Designing a minibinder against a sea squirt glycolipid transfer protein

How can a small helical protein cover a patch of oily side chains when charged groups sit right beside them? That was the problem posed by this site on a glycolipid transfer protein domain-containing protein from Ascidiacea. All structures and binding outcomes here were computed, not measured.

The target sequence: MDRYLSAWDELIRFLNSMGKAFTFVSSDVVEKVGILREFRKSSNSEHYETVEKMIKFEKENNLINRQQAPSKTVTAYGSRTLLRLHRALKFLLILIGKLAHNEDEGKVSLMGYNAYHSSPMSKYHPWIVQKAVGLAVYMLPDRSTFIKKMCQDLTEQQIADTMGVCSESMDAVYEFTNALYSKYDVMEIP

The starting binder, 65 residues long: EKWEKLYEKLIDKFYKNADKMSDDEKYDKAIKLIEVAYKYAQNGDDDEEEYLKLLDEIDEEDDDN

The predicted pose of the binder on its target:
Amino acid sequence: MDRYLSAWDELIRFLNSMGKAFTFVSSDVVEKVGILREFRKSSNSEHYETVEKMIKFEKENNLINRQQAPSKTVTAYGSRTLLRLHRALKFLLILIGKLAHNEDEGKVSLMGYNAYHSSPMSKYHPWIVQKAVGLAVYMLPDRSTFIKKMCQDLTEQQIADTMGVCSESMDAVYEFTNALYSKYDVMEIP
Amino acid sequence: EKWEKLYEKLIDKFYKNADKMSDDEKYDKAIKLIEVAYKYAQNGDDDEEEYLKLLDEIDEEDDDN
């Protein structure tokens, strides 16, 4: 769990580099990472050491679909919270891969659009939210501006190579986590 | 619903007028529209009057151009 959340701290930096249109997305991710860290600090922390332990614990205690918030400061249980991060991870890994390989005719807005609709996020969003994401990806900077914001000390090619490796590593994490949610039949939480 | 139709109208109007707007104008309008959708994602249908009010303010700004 803790390494998963530390990887998300780096992805939050990436989200912040996507421009002001994505500030609400990055804030939402920060909140969800915080929720999972609160469970890691809680009296139940042993049950949240790994993704698998968390899913098993919450399933056994009928918490997977619990609508009532765990507390005033924790708005959802861990398995639902991480599943939403998991869906966002697929969007980001696809987008980073497209940026690395200059896909979709080099058009970053098209990269963002195609990444969103290739990820599971779009399937769980109402049409209003889908339209807002379309607007946000439309406002994305061009590839060279985007890359320059990510790291000022590296060449464009060095950043592209790093993004390609990062996308592959994210895909491995995604597939492992996805297999766990499928194994316990908890993938279809809204 | 009335606010959902207005939202779709404003989105379509944004794309139709995109090449006529400055970057600052596009950014300001885009952020306002995204904020309404974010509020919907958080609060659902319970705040429909607020969404309509915010969208009417955006629509009135366009009429002043």

The binder's first helix lay along target Trp127, Ile128, Leu135 and Tyr138. Its second shared part of that surface and reached across to target Lys20, Ala21 and Phe24. Each variant was made from the best design so far, initially the starting binder.

The first variant changed Trp3 to Met, removing a ring on the binder's first helix that rested on target Ile128. This left the predicted hold on the target looser. No reliable bound structure emerged, so the loss of ring packing was only a plausible explanation.

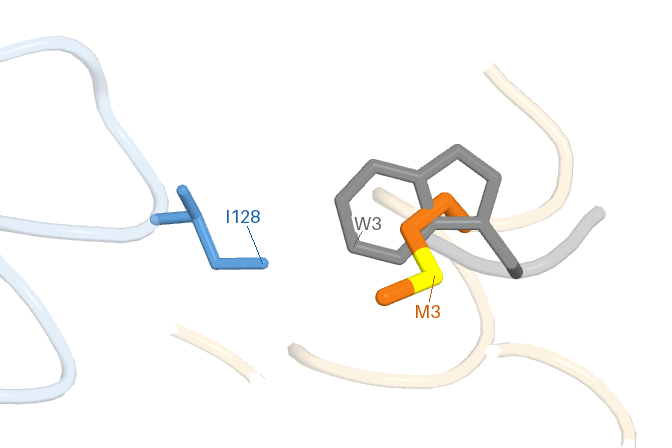
Binder Trp3 to Met beside target Ile128, with the old side chain gray, the new one orange and the target blue. Only one of the repeated predictions is pictured each time, with dashes for its possible hydrogen bonds; only those that persist from model to model count as bonds in the text.

Changing Trp3 to Gly removed that side chain from target Ile128 altogether. In silico, affinity fell sharply, and again the binder could not be placed with confidence. Glycine offers less surface than methionine and favors helices less, which may explain the larger loss.

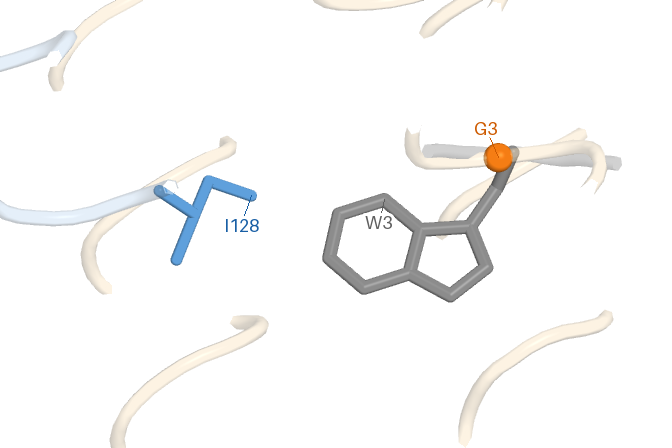
Binder Trp3 to Gly beside target Ile128.

Next, Glu4 to Arg was paired with Ile34 to Gly. Glu4 had touched target Trp127, while Ile34, on the second helix, nestled among target Ala21, Phe24, Ala132, Leu135 and Ala136. This variant was predicted to bind more weakly than the start. Its placement was uncertain, and although emptying a hydrophobic niche seemed costly, either change could have been responsible.

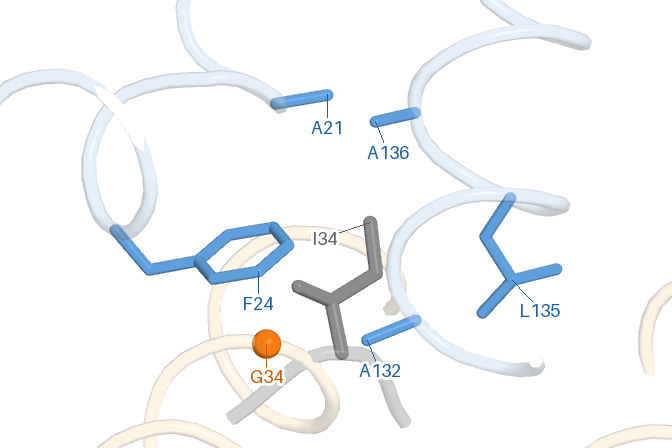
Binder Ile34 to Gly among target Ala21, Phe24, Ala132, Leu135 and Ala136.

Glu8 to Pro replaced a first-helix residue lying against target Trp127. Computed binding dropped. There was no dependable complex to inspect, but proline cannot donate a backbone hydrogen bond and may have distorted the helix.

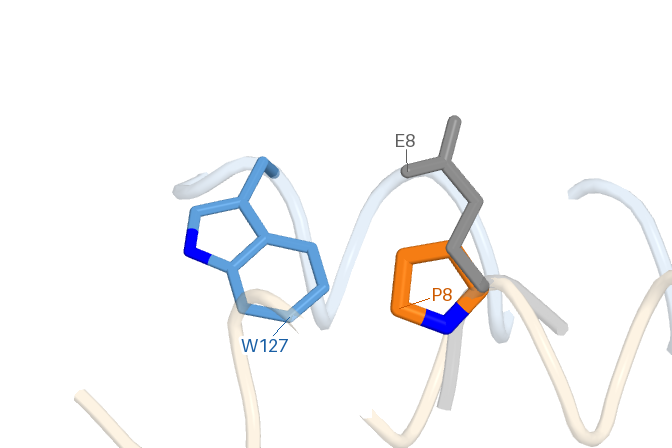
Binder Glu8 to Pro beside target Trp127.

On the second helix, Tyr27 to Glu replaced a ring touching target Lys20 and Met139. Predicted recognition of the target improved greatly, and this became the best design so far. Glu27 kept only the Lys20 contact, where its negative charge probably suited the positive lysine. Subsequent variants all carried it.

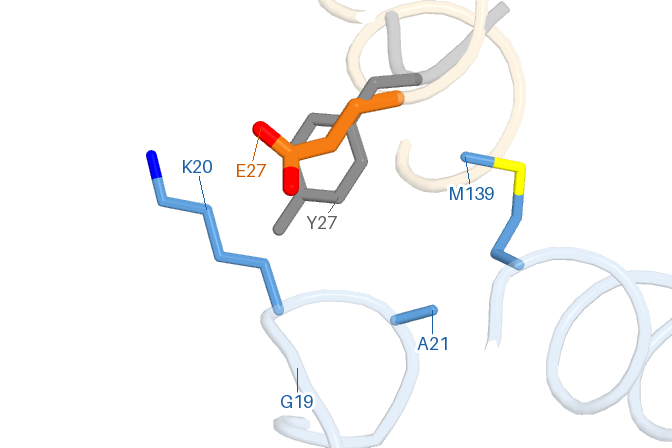
Binder Tyr27 to Glu near target Gly19, Lys20, Ala21 and Met139.

Tyr38 to Phe took the hydroxyl off a second-helix ring that leaned on target Phe24. The modelled grip loosened relative to the Glu27 design. Phe38 still met Phe24 and also reached target Val25, so lost packing did not explain it. Perhaps the hydroxyl suited the polar surroundings.

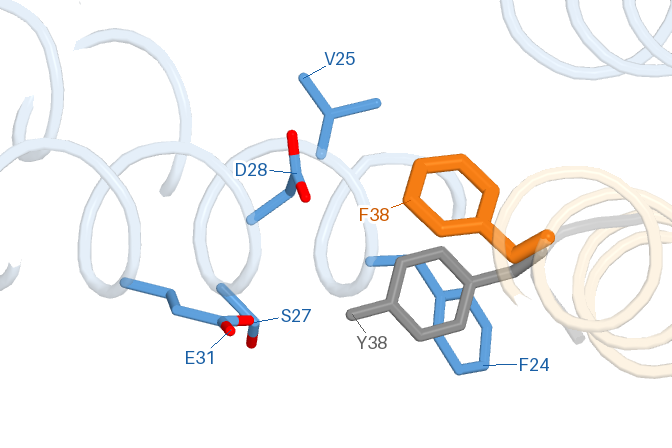
Binder Tyr38 to Phe near target Phe24, Val25, Asp28 and Glu31.

Tyr7 to Arg exchanged a first-helix ring on target Ile128 for a flexible, charged chain. In silico, this lowered affinity greatly. No trustworthy bound arrangement was found, though a charge would plausibly be a poor partner for isoleucine's hydrocarbon surface.

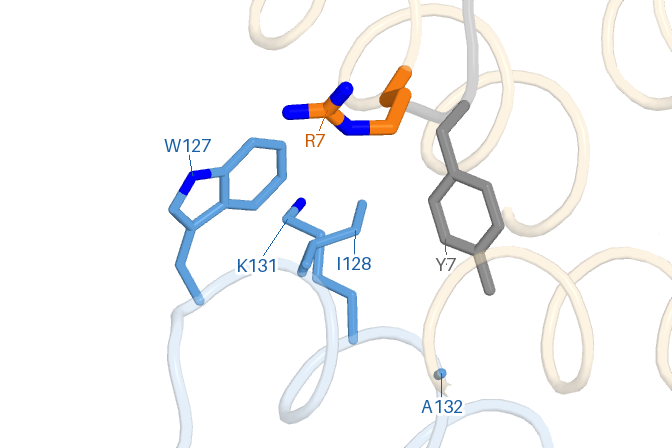
Binder Tyr7 to Arg near target Trp127, Ile128, Lys131 and Ala132.

Glu35 to Trp put a large ring where the second helix met target Phe24. This variant was expected to bind about as strongly as the best design so far, and Glu35 stayed. Tryptophan found no partner beyond Phe24, suggesting a tolerant position with little to gain from bulk.

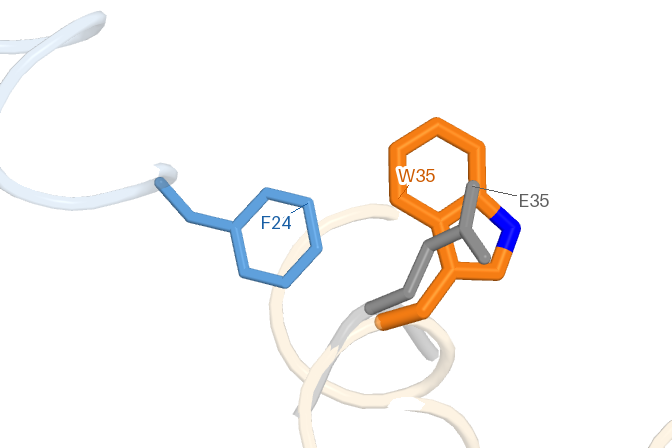
Binder Glu35 to Trp beside target Phe24.

Ala37 to Ile enlarged a second-helix residue that only grazed target Ile128, Val129 and Ala132. Predicted binding stayed roughly level, so alanine remained. Ile37 pressed against all three, binder Ile11 gained target Leu135, and binder Tyr40 traded target Pro126 for Val129. The cost of rearranging may have offset the added packing.

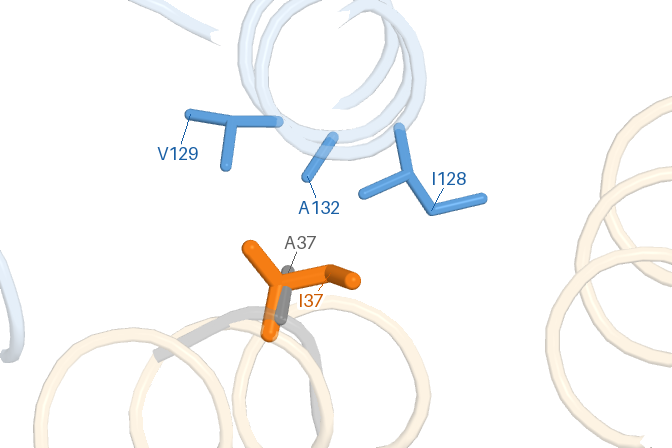
Binder Ala37 to Ile among target Ile128, Val129 and Ala132.

Glu4 to Pro altered a residue that by then touched both target Trp127 and Ile128. Modelled recognition was poorer than in the best design so far. Pro4 reached only Trp127, and either its shorter reach or its constrained backbone could have mattered.

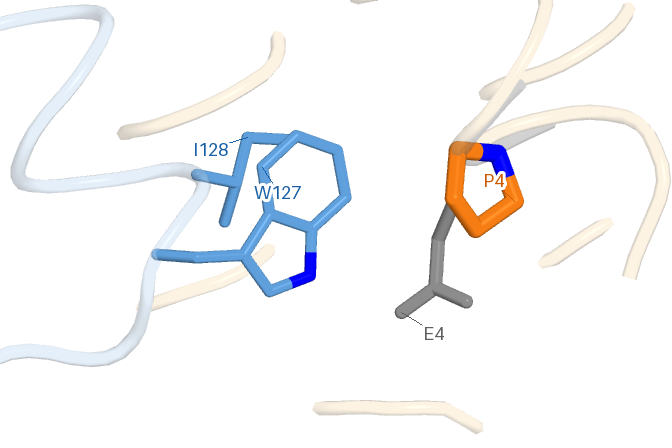
Binder Glu4 to Pro beside target Trp127 and Ile128.

Glu4 to Gln was then combined with Tyr38 to Phe. The glutamate had contacted target Trp127 and Ile128, and the tyrosine target Phe24. Together the changes left the predicted hold far looser. Phe38 kept its partner, but Gln4 retained only Trp127, and binder Tyr15 lost a hydrogen bond to the backbone of target Leu135. Since Phe38 alone had cost less, Gln4 probably added to the damage.

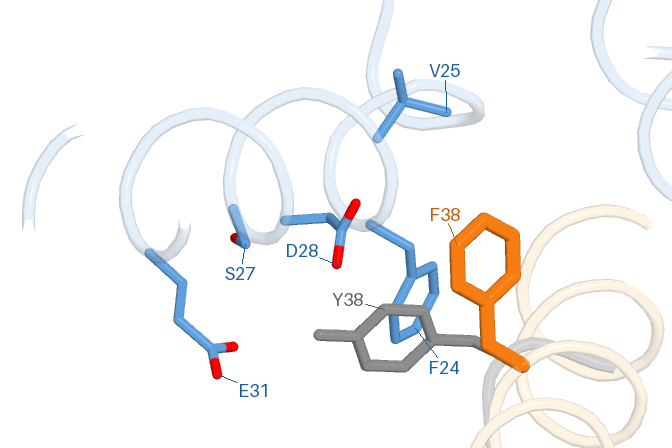
Binder Tyr38 to Phe in the paired variant, near target Phe24, Val25, Asp28 and Glu31.

Tyr15 to Gln replaced the first-helix residue that made that backbone hydrogen bond while lying against target Leu135 and Tyr138. Computed affinity fell steeply. Gln15 made no lasting contact with the target. Glutamine can form hydrogen bonds too, but it apparently lacked the reach and flat surface that let tyrosine do both jobs.

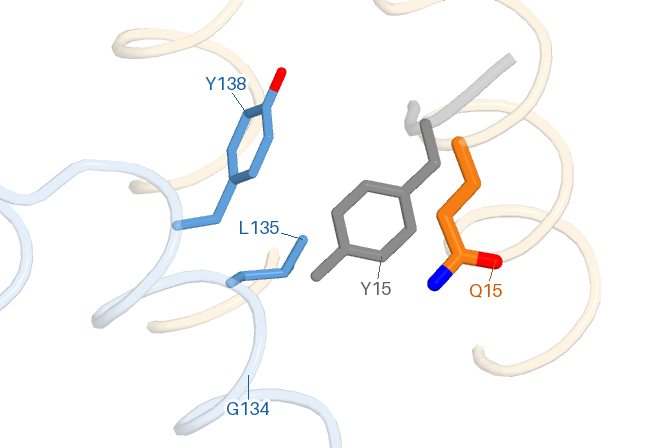
Binder Tyr15 to Gln near target Gly134, Leu135 and Tyr138.

Trp3 to Leu and Glu8 to Tyr came together, at positions touching target Ile128 and Trp127 respectively. The variant was predicted to bind much more weakly than the best design so far. Leu3 switched to Trp127, binder Tyr7 and Tyr8 both met target Trp127 and Lys131, and binder Ile11 gained target Leu135. However, binder Glu4 lost Ile128, while Leu135 lost its contact with binder Ala30 and its hydrogen bond from Tyr15. The binder may have settled less favorably, though neither change could be blamed alone.

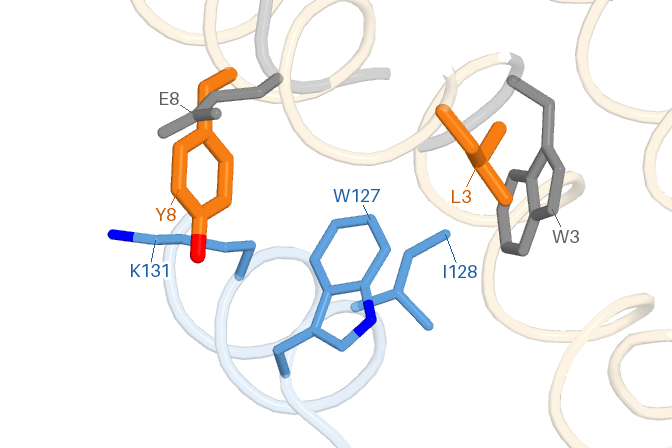
Binder Trp3 to Leu and Glu8 to Tyr near target Trp127, Ile128 and Lys131.

Tyr7 to Phe and Glu8 to Gln also came together, again at positions touching target Ile128 and Trp127 respectively. Predicted binding rose, and both joined Glu27 in the best design so far. Phe7 contacted Trp127 as well as Ile128, while Gln8 stayed on Trp127. Shedding a hydroxyl and a charge may have suited this oily patch, but their separate contributions remained unknown.

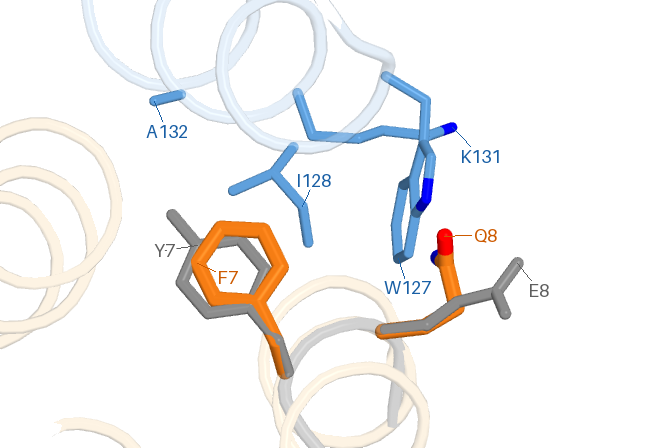
Binder Tyr7 to Phe and Glu8 to Gln near target Trp127, Ile128, Lys131 and Ala132.

On that background, Glu4 to Leu was paired with Lys13 to Ala. Glu4 lay against target Trp127 and Ile128, whereas Lys13, on the same helix, had no regular target partner. Computed recognition was far poorer. Leu4 kept both contacts and Ala13 gained none, leaving the loss unexplained.

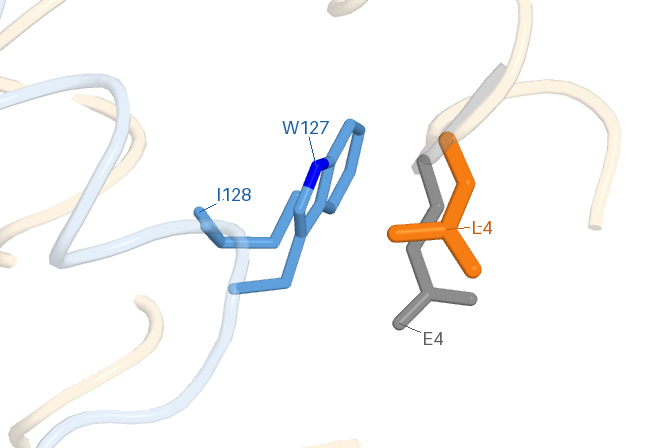
Binder Glu4 to Leu beside target Trp127 and Ile128.

Glu4 to Tyr, made alone, replaced the same acid beside target Trp127 and Ile128. The predicted hold was looser than in the best design so far. Tyr4 touched both residues too. Since every variant replacing Glu4 had fared worse, its negative charge may have mattered, perhaps by stabilizing the start of the helix.

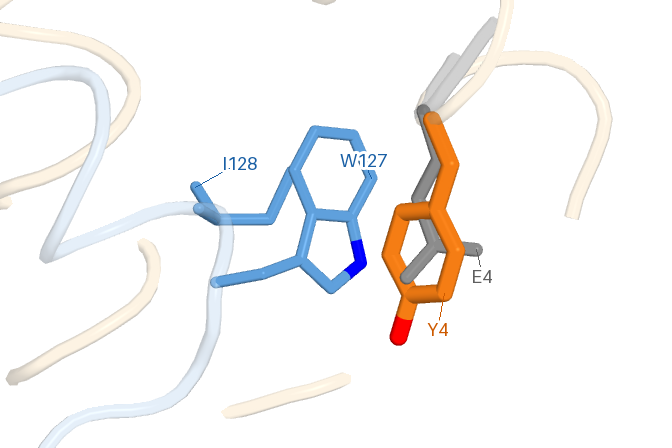
Binder Glu4 to Tyr beside target Trp127 and Ile128.

Ile31 to Thr put a smaller, more polar residue where the second helix touched target Lys20 and Phe24. In silico, affinity was essentially unaltered, and isoleucine was retained. Thr31 kept only Phe24, suggesting that this position's contact with Lys20 contributed little.

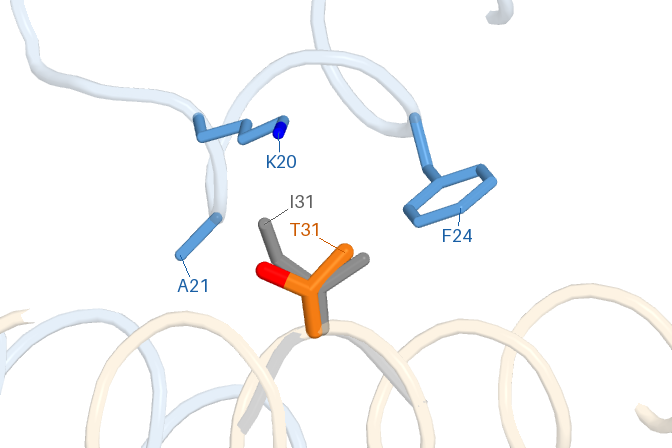
Binder Ile31 to Thr near target Lys20, Ala21 and Phe24.

Phe14 to Val removed a first-helix ring spanning target Leu135 and Tyr138. This variant was expected to bind more weakly than the best design so far. Val14 reached only Leu135, which gained binder Ile11 but lost binder Ile34. A new hydrogen bond from binder Glu27 to the backbone of target Lys20 apparently did not make up for the lost packing.

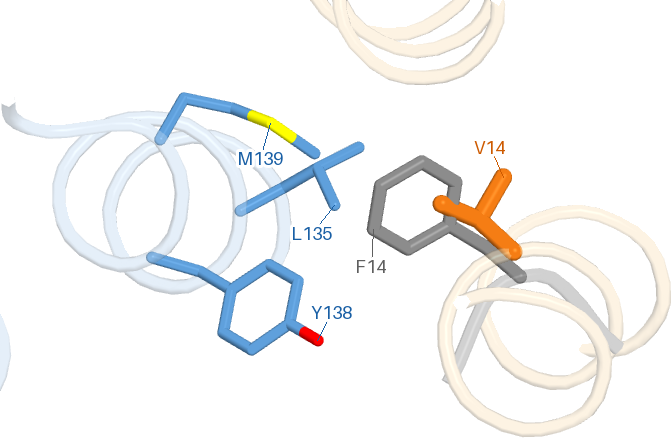
Binder Phe14 to Val near target Leu135, Tyr138 and Met139.

The best design overall carried Tyr7 to Phe, Glu8 to Gln and Tyr27 to Glu. It had a confidently modelled interface and was predicted to bind far better than the start.

Its sequence: EKWEKLFQKLIDKFYKNADKMSDDEKEDKAIKLIEVAYKYAQNGDDDEEEYLKLLDEIDEEDDDN

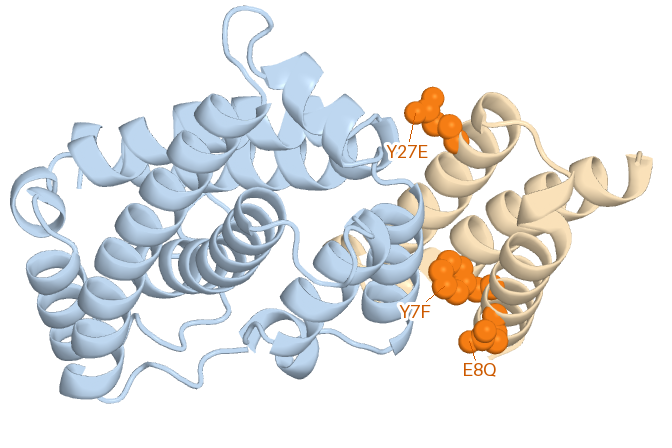
The whole final complex, with the target pale blue, the binder pale orange and the side chains that differ from the start as orange spheres.

For this target, the predictions favored an acid at binder position 27 beside target Lys20, the clearest single gain. They also favored aromatic rings along the first helix: Trp3 and Phe7 at the target's Trp127 and Ile128 patch, and Phe14 and Tyr15 against target Leu135 and Tyr138, with Tyr15 hydrogen bonding to the target backbone. Phe7 was supported only together with neutral Gln8, and position 4 did best as glutamate. On the second helix, tyrosine was preferred at position 38 beside target Phe24, and Ile34 filled a hydrophobic niche, though it was never changed alone. Binder positions 31, 35 and 37 tolerated the changes tried without benefit. The predictions argued against proline or glycine early in the first helix, trading its rings for smaller or charged side chains, and assuming that extra contact means tighter binding.